Student: The target is a carrier domain-containing protein from Bacillales, and the binder is an antibody Fv.
Target sequence: MEIENKLKTIFHNMGIYIDQEDYTEELELESLQFVALIIAIEKEFMVRINDDILEVKELANFKDYVKLVESLYE
Starting heavy and light chains: VH: QVQLQQSGAELVKPGASVKLSCKASGYTYTSIFIQWVKQRPGQGLEWIGEINRSSGKTNYNQKFKGKATLTVDTSSSTAYMQLSSLTSEDSAVYYCANFLISGDYWGQGTTLTVSS VL: DVVMTQTPLSLPVSLGDQASISCRSSQSLVLSNGVNYLHWYLQKPGQSPKLLIYKASNRASGVPDRFSGSGSGTDFTLKISRVEAEDLGVYFCSQDLNGKDTFGGGTKLEIK
Residues are numbered sequentially along each chain.

Tutor: Bear in mind that nothing here is measured: a computational model predicts each interface and scores how binding changes.

Student: What's the likely effect of heavy-chain S55→K with light-chain Y37→F and N58→F?

Tutor: Likely a loss in binding, so the starting design stays the parent. In light-chain CDR1, Y37 lies against the target's A60 and D64 and hydrogen-bonds to N61 and D64. In CDR2, light-chain N58 hydrogen-bonds to the target's E58. Heavy-chain S55, in CDR2, has no steady contact. The new interface isn't predicted confidently, so its contacts can't be read. One plausible reason is that phenylalanine can't replace the side-chain hydrogen bonds of either tyrosine or asparagine, but the three changes aren't separated.

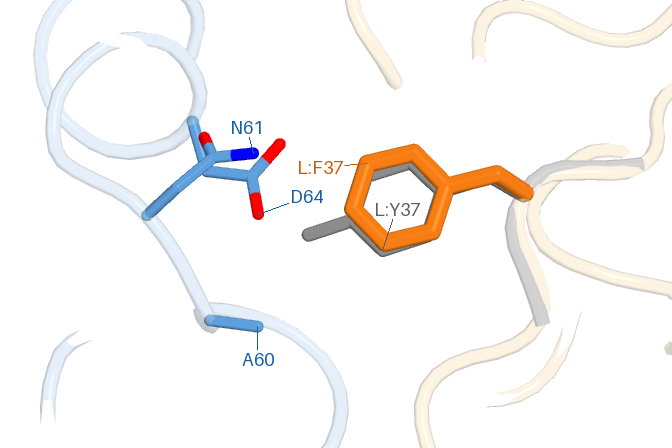
Light-chain Y37→F laid onto the earlier design's pose, near the target's A60, N61 and D64; the old side chain is gray, the new one orange and the target's residues blue. In every panel, a dashed line is a polar contact in that particular model; the text follows the consensus of the predictions, so the two can differ.

Student: What do heavy-chain T28→G and F99→Y, plus light-chain S32→G, do to binding?

Tutor: Together they are predicted to impair it, and the parent is kept. Heavy-chain T28, in CDR1, rests on the target's Y73, while light-chain S32, also in CDR1, hydrogen-bonds to E26. Heavy-chain F99, in CDR3, only grazes K67. The variant's interface is again too uncertain to read. Glycine has no side chain to make the first two contacts, which may explain the loss, though F99→Y could contribute.

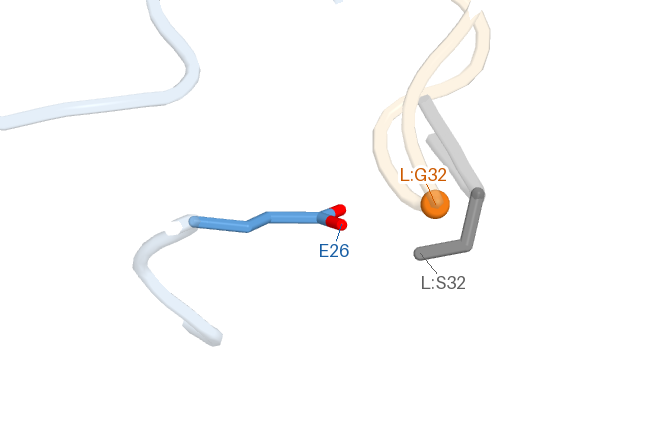
Light-chain S32→G laid onto the earlier design's pose, near the target's E26.

Student: Would heavy-chain S31→A, alone, be a gain or a loss?

Tutor: A gain, and a large one by the predictions, so this design becomes the parent. Residue 31 is in CDR1 and has only slight contact with the target's E70 before and after. The visible differences are nearby: heavy-chain Y27 now packs against E74, and the backbone of T28 hydrogen-bonds to it. Alanine is smaller and less polar than serine, but the contacts don't show why that should matter so much.

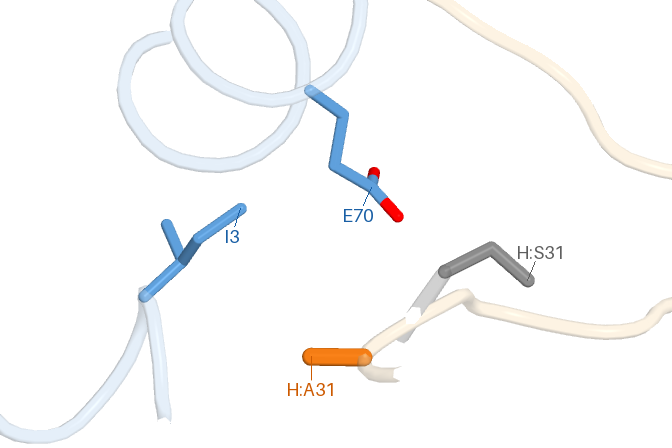
Heavy-chain S31→A, with the target's I3 and E70.

Student: Does binding survive heavy-chain F99→W with light-chain Y37→R and Y54→S?

Tutor: Yes, and it is predicted to improve, so all three changes carry forward. Light-chain R37 gives up the tyrosine's packing and hydrogen bonds for a salt bridge with the target's D64. Light-chain S54, a framework residue, hydrogen-bonds to the backbone of V56, which the tyrosine only brushed. Heavy-chain W99 still makes only light contact, now with K57 and K67. Pairing a positive arginine with an acidic residue is a reasonable explanation, but the gain belongs to the set. It also comes despite losing the CDR1 contacts with Y73 and E74.

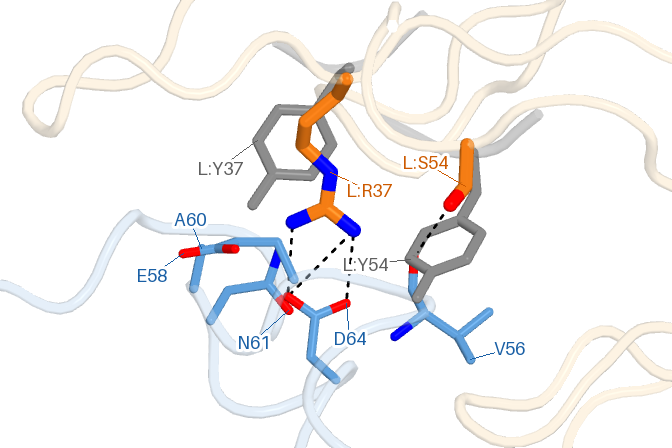
Light-chain Y37→R and Y54→S, with the target's V56, E58, A60, N61 and D64.

Student: Is the new parent likely to get stickier with heavy-chain F33→Y and R53→P and light-chain N98→K?

Tutor: No, likely much less sticky, so the parent stands. Heavy-chain F33, in CDR1, packs among the target's Y23, K63, V66 and K67. Y33 trades that packing for hydrogen bonds to E4 and, through its backbone, E70. Heavy-chain residue 53 has no steady contact either way, and light-chain residue 98 barely meets T24 in both designs. Perhaps tyrosine's added polarity suits this packed site poorly, but the proline or lysine could also be at fault.

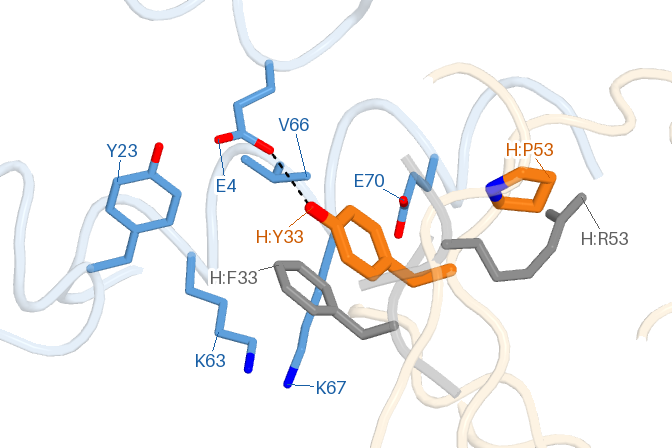
Heavy-chain F33→Y and R53→P, with the target's E4, Y23, K63, V66, K67 and E70.

Student: What's the likely effect of heavy-chain E50→I by itself?

Tutor: Likely a large loss in binding, and the change is dropped. E50, in CDR2, forms a salt bridge with the target's K63. The variant has no confidently predicted interface to compare. Still, isoleucine has no charge to pair with that lysine, which is a likely reason, and no other change clouds the comparison.

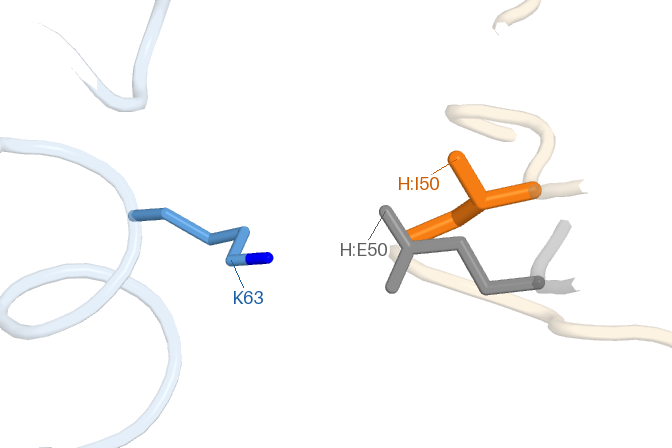
Heavy-chain E50→I, with the target's K63.

Student: What do heavy-chain Y27→H and L100→H, together with light-chain K55→Y, do to binding?

Tutor: They are predicted to impair it severely, so the parent remains. The binder settles in a shifted pose. Heavy-chain L100, in CDR3, had packed on the target's E70 and S71; H100 now meets K43 and M46. Light-chain K55, in CDR2, had a salt bridge with E58, while Y55 turns to E42. Heavy-chain Y27 loses its slight contact with E74. Losing the lysine's charge pairing may hurt, but the shift makes it hard to assign blame.

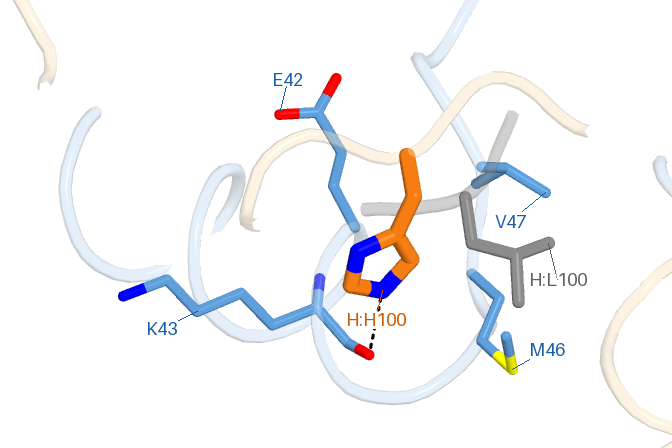
Heavy-chain L100→H, with the target's E42, K43, M46 and V47.

Student: Would heavy-chain I32→V and I101→N, with light-chain S54→Y, be a gain or a loss?

Tutor: A gain, by the predictions, and this design becomes the parent. In heavy-chain CDR3, I101 had packed on the target's I53, L59, D64, K67 and L68. N101 gives up part of that packing but hydrogen-bonds to E55 and the backbone of D64. V32, in CDR1, still packs on V66 and E70 and keeps its backbone hydrogen bond to E70. Light-chain Y54 restores the starting residue and only skims the target. Asparagine's polarity may suit this partly charged patch, though the changes aren't tested singly.

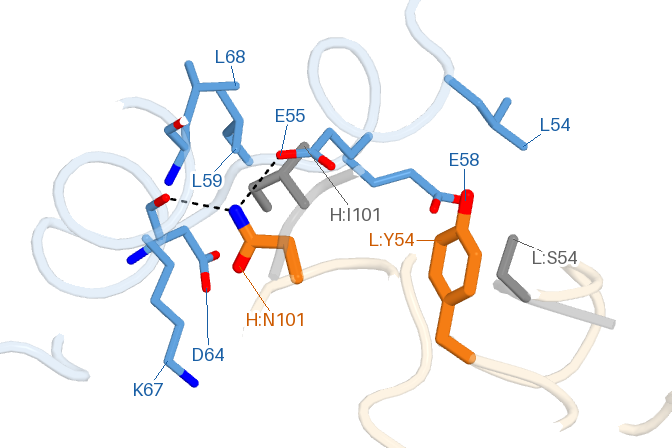
Heavy-chain I101→N and light-chain S54→Y, with the target's L54, E55, E58, L59, D64, K67 and L68.

Student: Does binding survive three light-chain changes, N33→Q, N58→D and N98→L?

Tutor: No, it is predicted to weaken greatly, and the parent is retained. N58 had hydrogen-bonded to the target's E58; D58 instead places a negative charge near that negative residue. Repulsion there is a likely contributor. Q33, in CDR1, gains a hydrogen bond to the backbone of L27, and residue 98 only grazes T24 before and after. The result still belongs to all three changes.

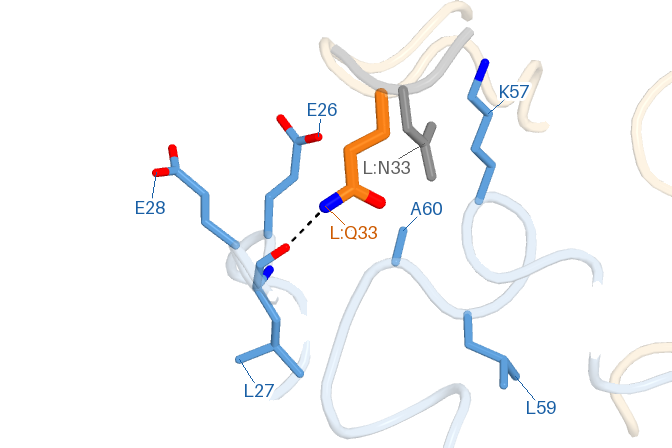
Light-chain N33→Q, with the target's E26, L27, E28, K57, L59 and A60.

Student: Are heavy-chain T30→I, S54→R and L100→M likely to make the binder stickier?

Tutor: No, likely far less sticky, so none is carried forward. In the parent, T30 packs on the target's M1, S54 touches M1 and hydrogen-bonds to E4, and L100 packs on E70 and S71. The new interface isn't predicted with confidence. Arginine's positive charge might seem welcome beside E4, so charge alone doesn't explain this loss. The contacts don't reveal which change matters most.

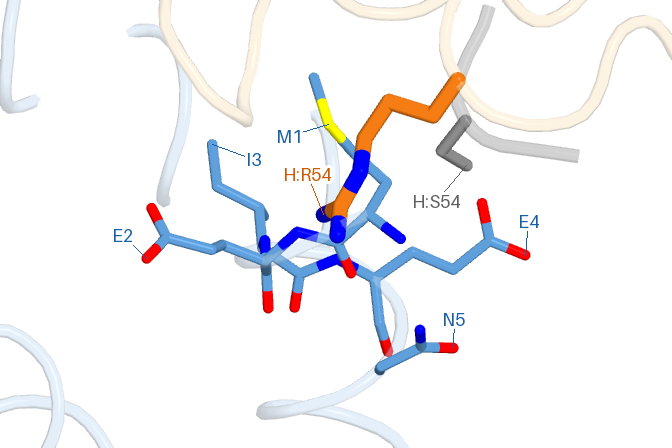
Heavy-chain S54→R laid onto the earlier design's pose, with the target's M1, E2, I3, E4 and N5.

Student: What's the likely effect of heavy-chain N101→I with light-chain R37→K and L97→G?

Tutor: Likely a large loss in binding, and the parent is unchanged. I101 packs on the target's I53, K57, L59, K67 and L68, but the asparagine's hydrogen bonds to E55 and the backbone of D64 are gone. K37 keeps the salt bridge with D64, so that pairing alone doesn't secure binding. Light-chain residue 97, in CDR3, had only faint contact with T24. Losing polar contacts at heavy-chain 101 is a plausible cause, not an isolated one.

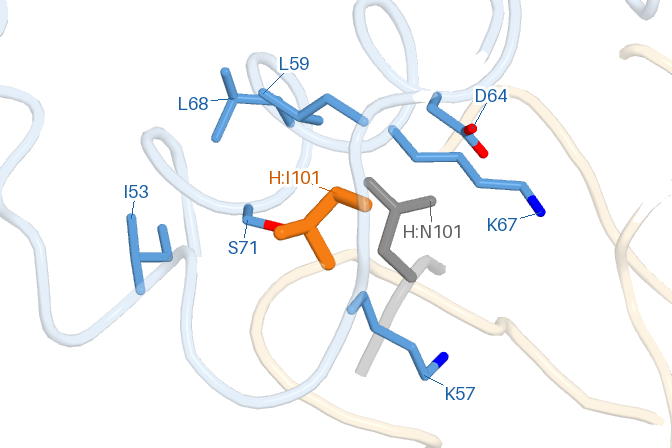
Heavy-chain N101→I, with the target's I53, K57, L59, D64, K67, L68 and S71.

Student: And what do heavy-chain N52→S and N101→I do alongside light-chain R37→Y?

Tutor: They are predicted to impair binding, and the parent holds. S52, in CDR2, keeps the hydrogen bond to the target's E4. Y37 replaces the arginine's salt bridge with packing and hydrogen bonds around N61 and D64. I101 again packs well but loses the asparagine's polar contacts. That loss is a reasonable suspect, though the return to tyrosine could also count.

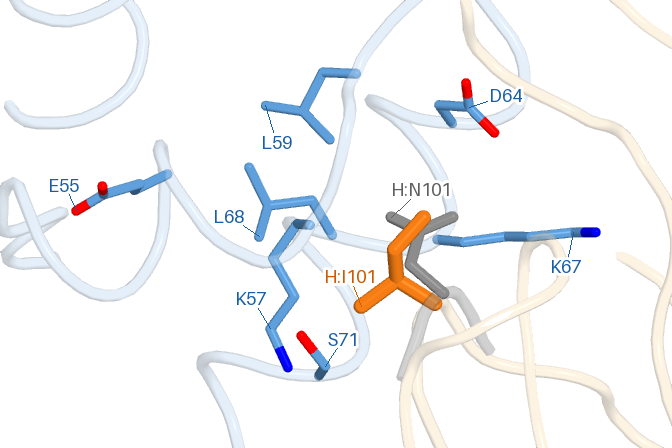
Heavy-chain N101→I, with the target's E55, K57, L59, D64, K67, L68 and S71.

Student: Would heavy-chain F33→Y with light-chain L31→I and D96→Q be a gain or a loss?

Tutor: A loss, predicted to be large, so the parent stays. F33 packs on the target's K63, V66 and K67, and light-chain L31 packs on E26. Light-chain D96, in CDR3, barely reaches K67. No confident interface emerges for the variant. Tyrosine's extra polarity may again be unsuitable at 33, but the light-chain changes could share the blame.

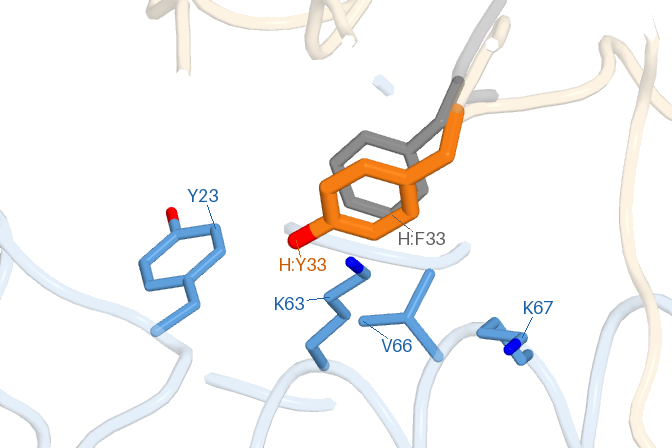
Heavy-chain F33→Y, with the target's Y23, K63, V66 and K67.

Student: Does binding survive heavy-chain Y27→N and A31→K, plus light-chain V35→N?

Tutor: No, it is predicted to weaken greatly, and the changes are discarded. N27 loses the tyrosine's packing on the target's E74, and neighboring T28 loses its contacts with Y73 and E74. K31 still only brushes E70. Light-chain N35, in CDR1, gains a hydrogen bond to E58, so a new polar contact doesn't rescue the set. Asparagine's smaller, non-aromatic side chain may be a poor substitute at 27.

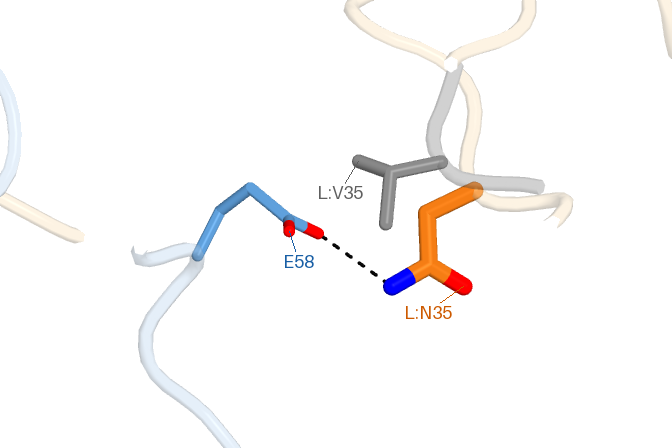
Light-chain V35→N, with the target's E58.

Student: Is heavy-chain W99→L, alone, likely to make the binder stickier?

Tutor: No, likely about the same, so the parent is kept. W99 barely touches the target's K67; L99 makes a backbone hydrogen bond to it. With so little side-chain contact to lose, a neutral result is unsurprising.

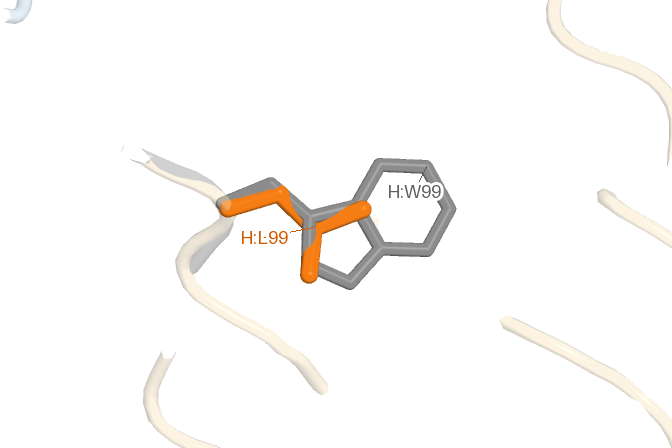
Heavy-chain W99→L, with no target residue close enough to be drawn.

Student: What's the likely effect of heavy-chain F33→N with light-chain R37→S and L97→Y?

Tutor: Likely a large loss in binding, so the parent survives once more. F33 packs on the target's K63, V66 and K67, and R37 has its salt bridge with D64. The variant's interface is too uncertain to read. Asparagine offers no aromatic ring and serine no charge, so both could contribute; residue 97 had little contact to begin with.

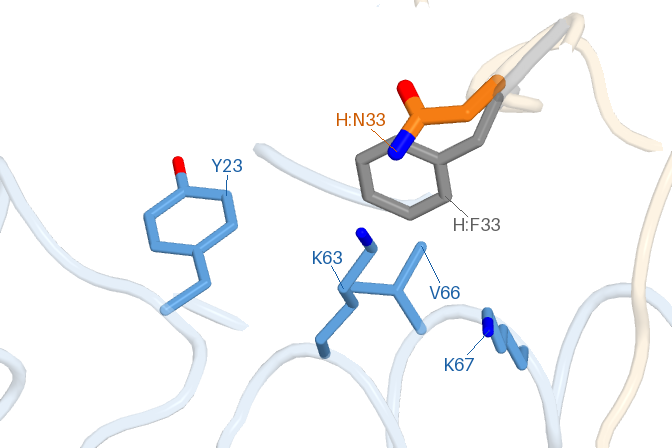
Heavy-chain F33→N laid onto the earlier design's pose, with the target's Y23, K63, V66 and K67.

Student: Which design finishes as the best?

Tutor: The one that gained heavy-chain I32→V and I101→N. Compared with the start, it also carries heavy-chain S31→A and F99→W and light-chain Y37→R, and it is predicted to bind far better.
Final heavy and light chains: VH: QVQLQQSGAELVKPGASVKLSCKASGYTYTAVFIQWVKQRPGQGLEWIGEINRSSGKTNYNQKFKGKATLTVDTSSSTAYMQLSSLTSEDSAVYYCANWLNSGDYWGQGTTLTVSS VL: DVVMTQTPLSLPVSLGDQASISCRSSQSLVLSNGVNRLHWYLQKPGQSPKLLIYKASNRASGVPDRFSGSGSGTDFTLKISRVEAEDLGVYFCSQDLNGKDTFGGGTKLEIK

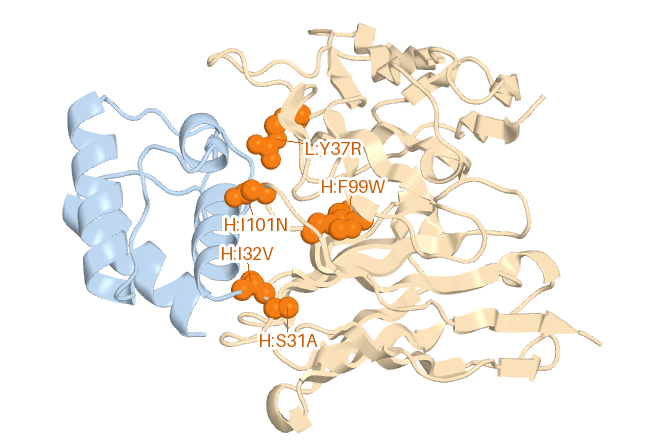
The whole final complex, with the target pale blue, the binder pale orange and the side chains that differ from the start shown as orange spheres.

Student: So what does this target want from a binder?

Tutor: The clearest predictions come from single changes. They favor an acidic residue at heavy-chain 50, facing the target's K63, and a small alanine at 31. Heavy-chain 99 accepts tryptophan or leucine about equally.

The rest is less certain, because changes came together. At heavy-chain 33, keep phenylalanine: every set with tyrosine or asparagine there loses. Leucine at 100 and tyrosine at 27 also look worth keeping. At 101, asparagine is favored over isoleucine, which suggests that polar contacts with E55 and D64 can outweigh extra packing.

On the light chain, keep a neutral, hydrogen-bonding asparagine at 58, and avoid aspartate beside the target's E58. Lysine at 55 suits the same acidic area. Arginine at 37 can pair with D64, but lysine there didn't rescue its set, so the evidence is mixed.

Finally, don't scatter positive charge just because the target has many acidic residues: the sets adding lysine or arginine at heavy-chain 31 or 54 were both predicted to lose badly.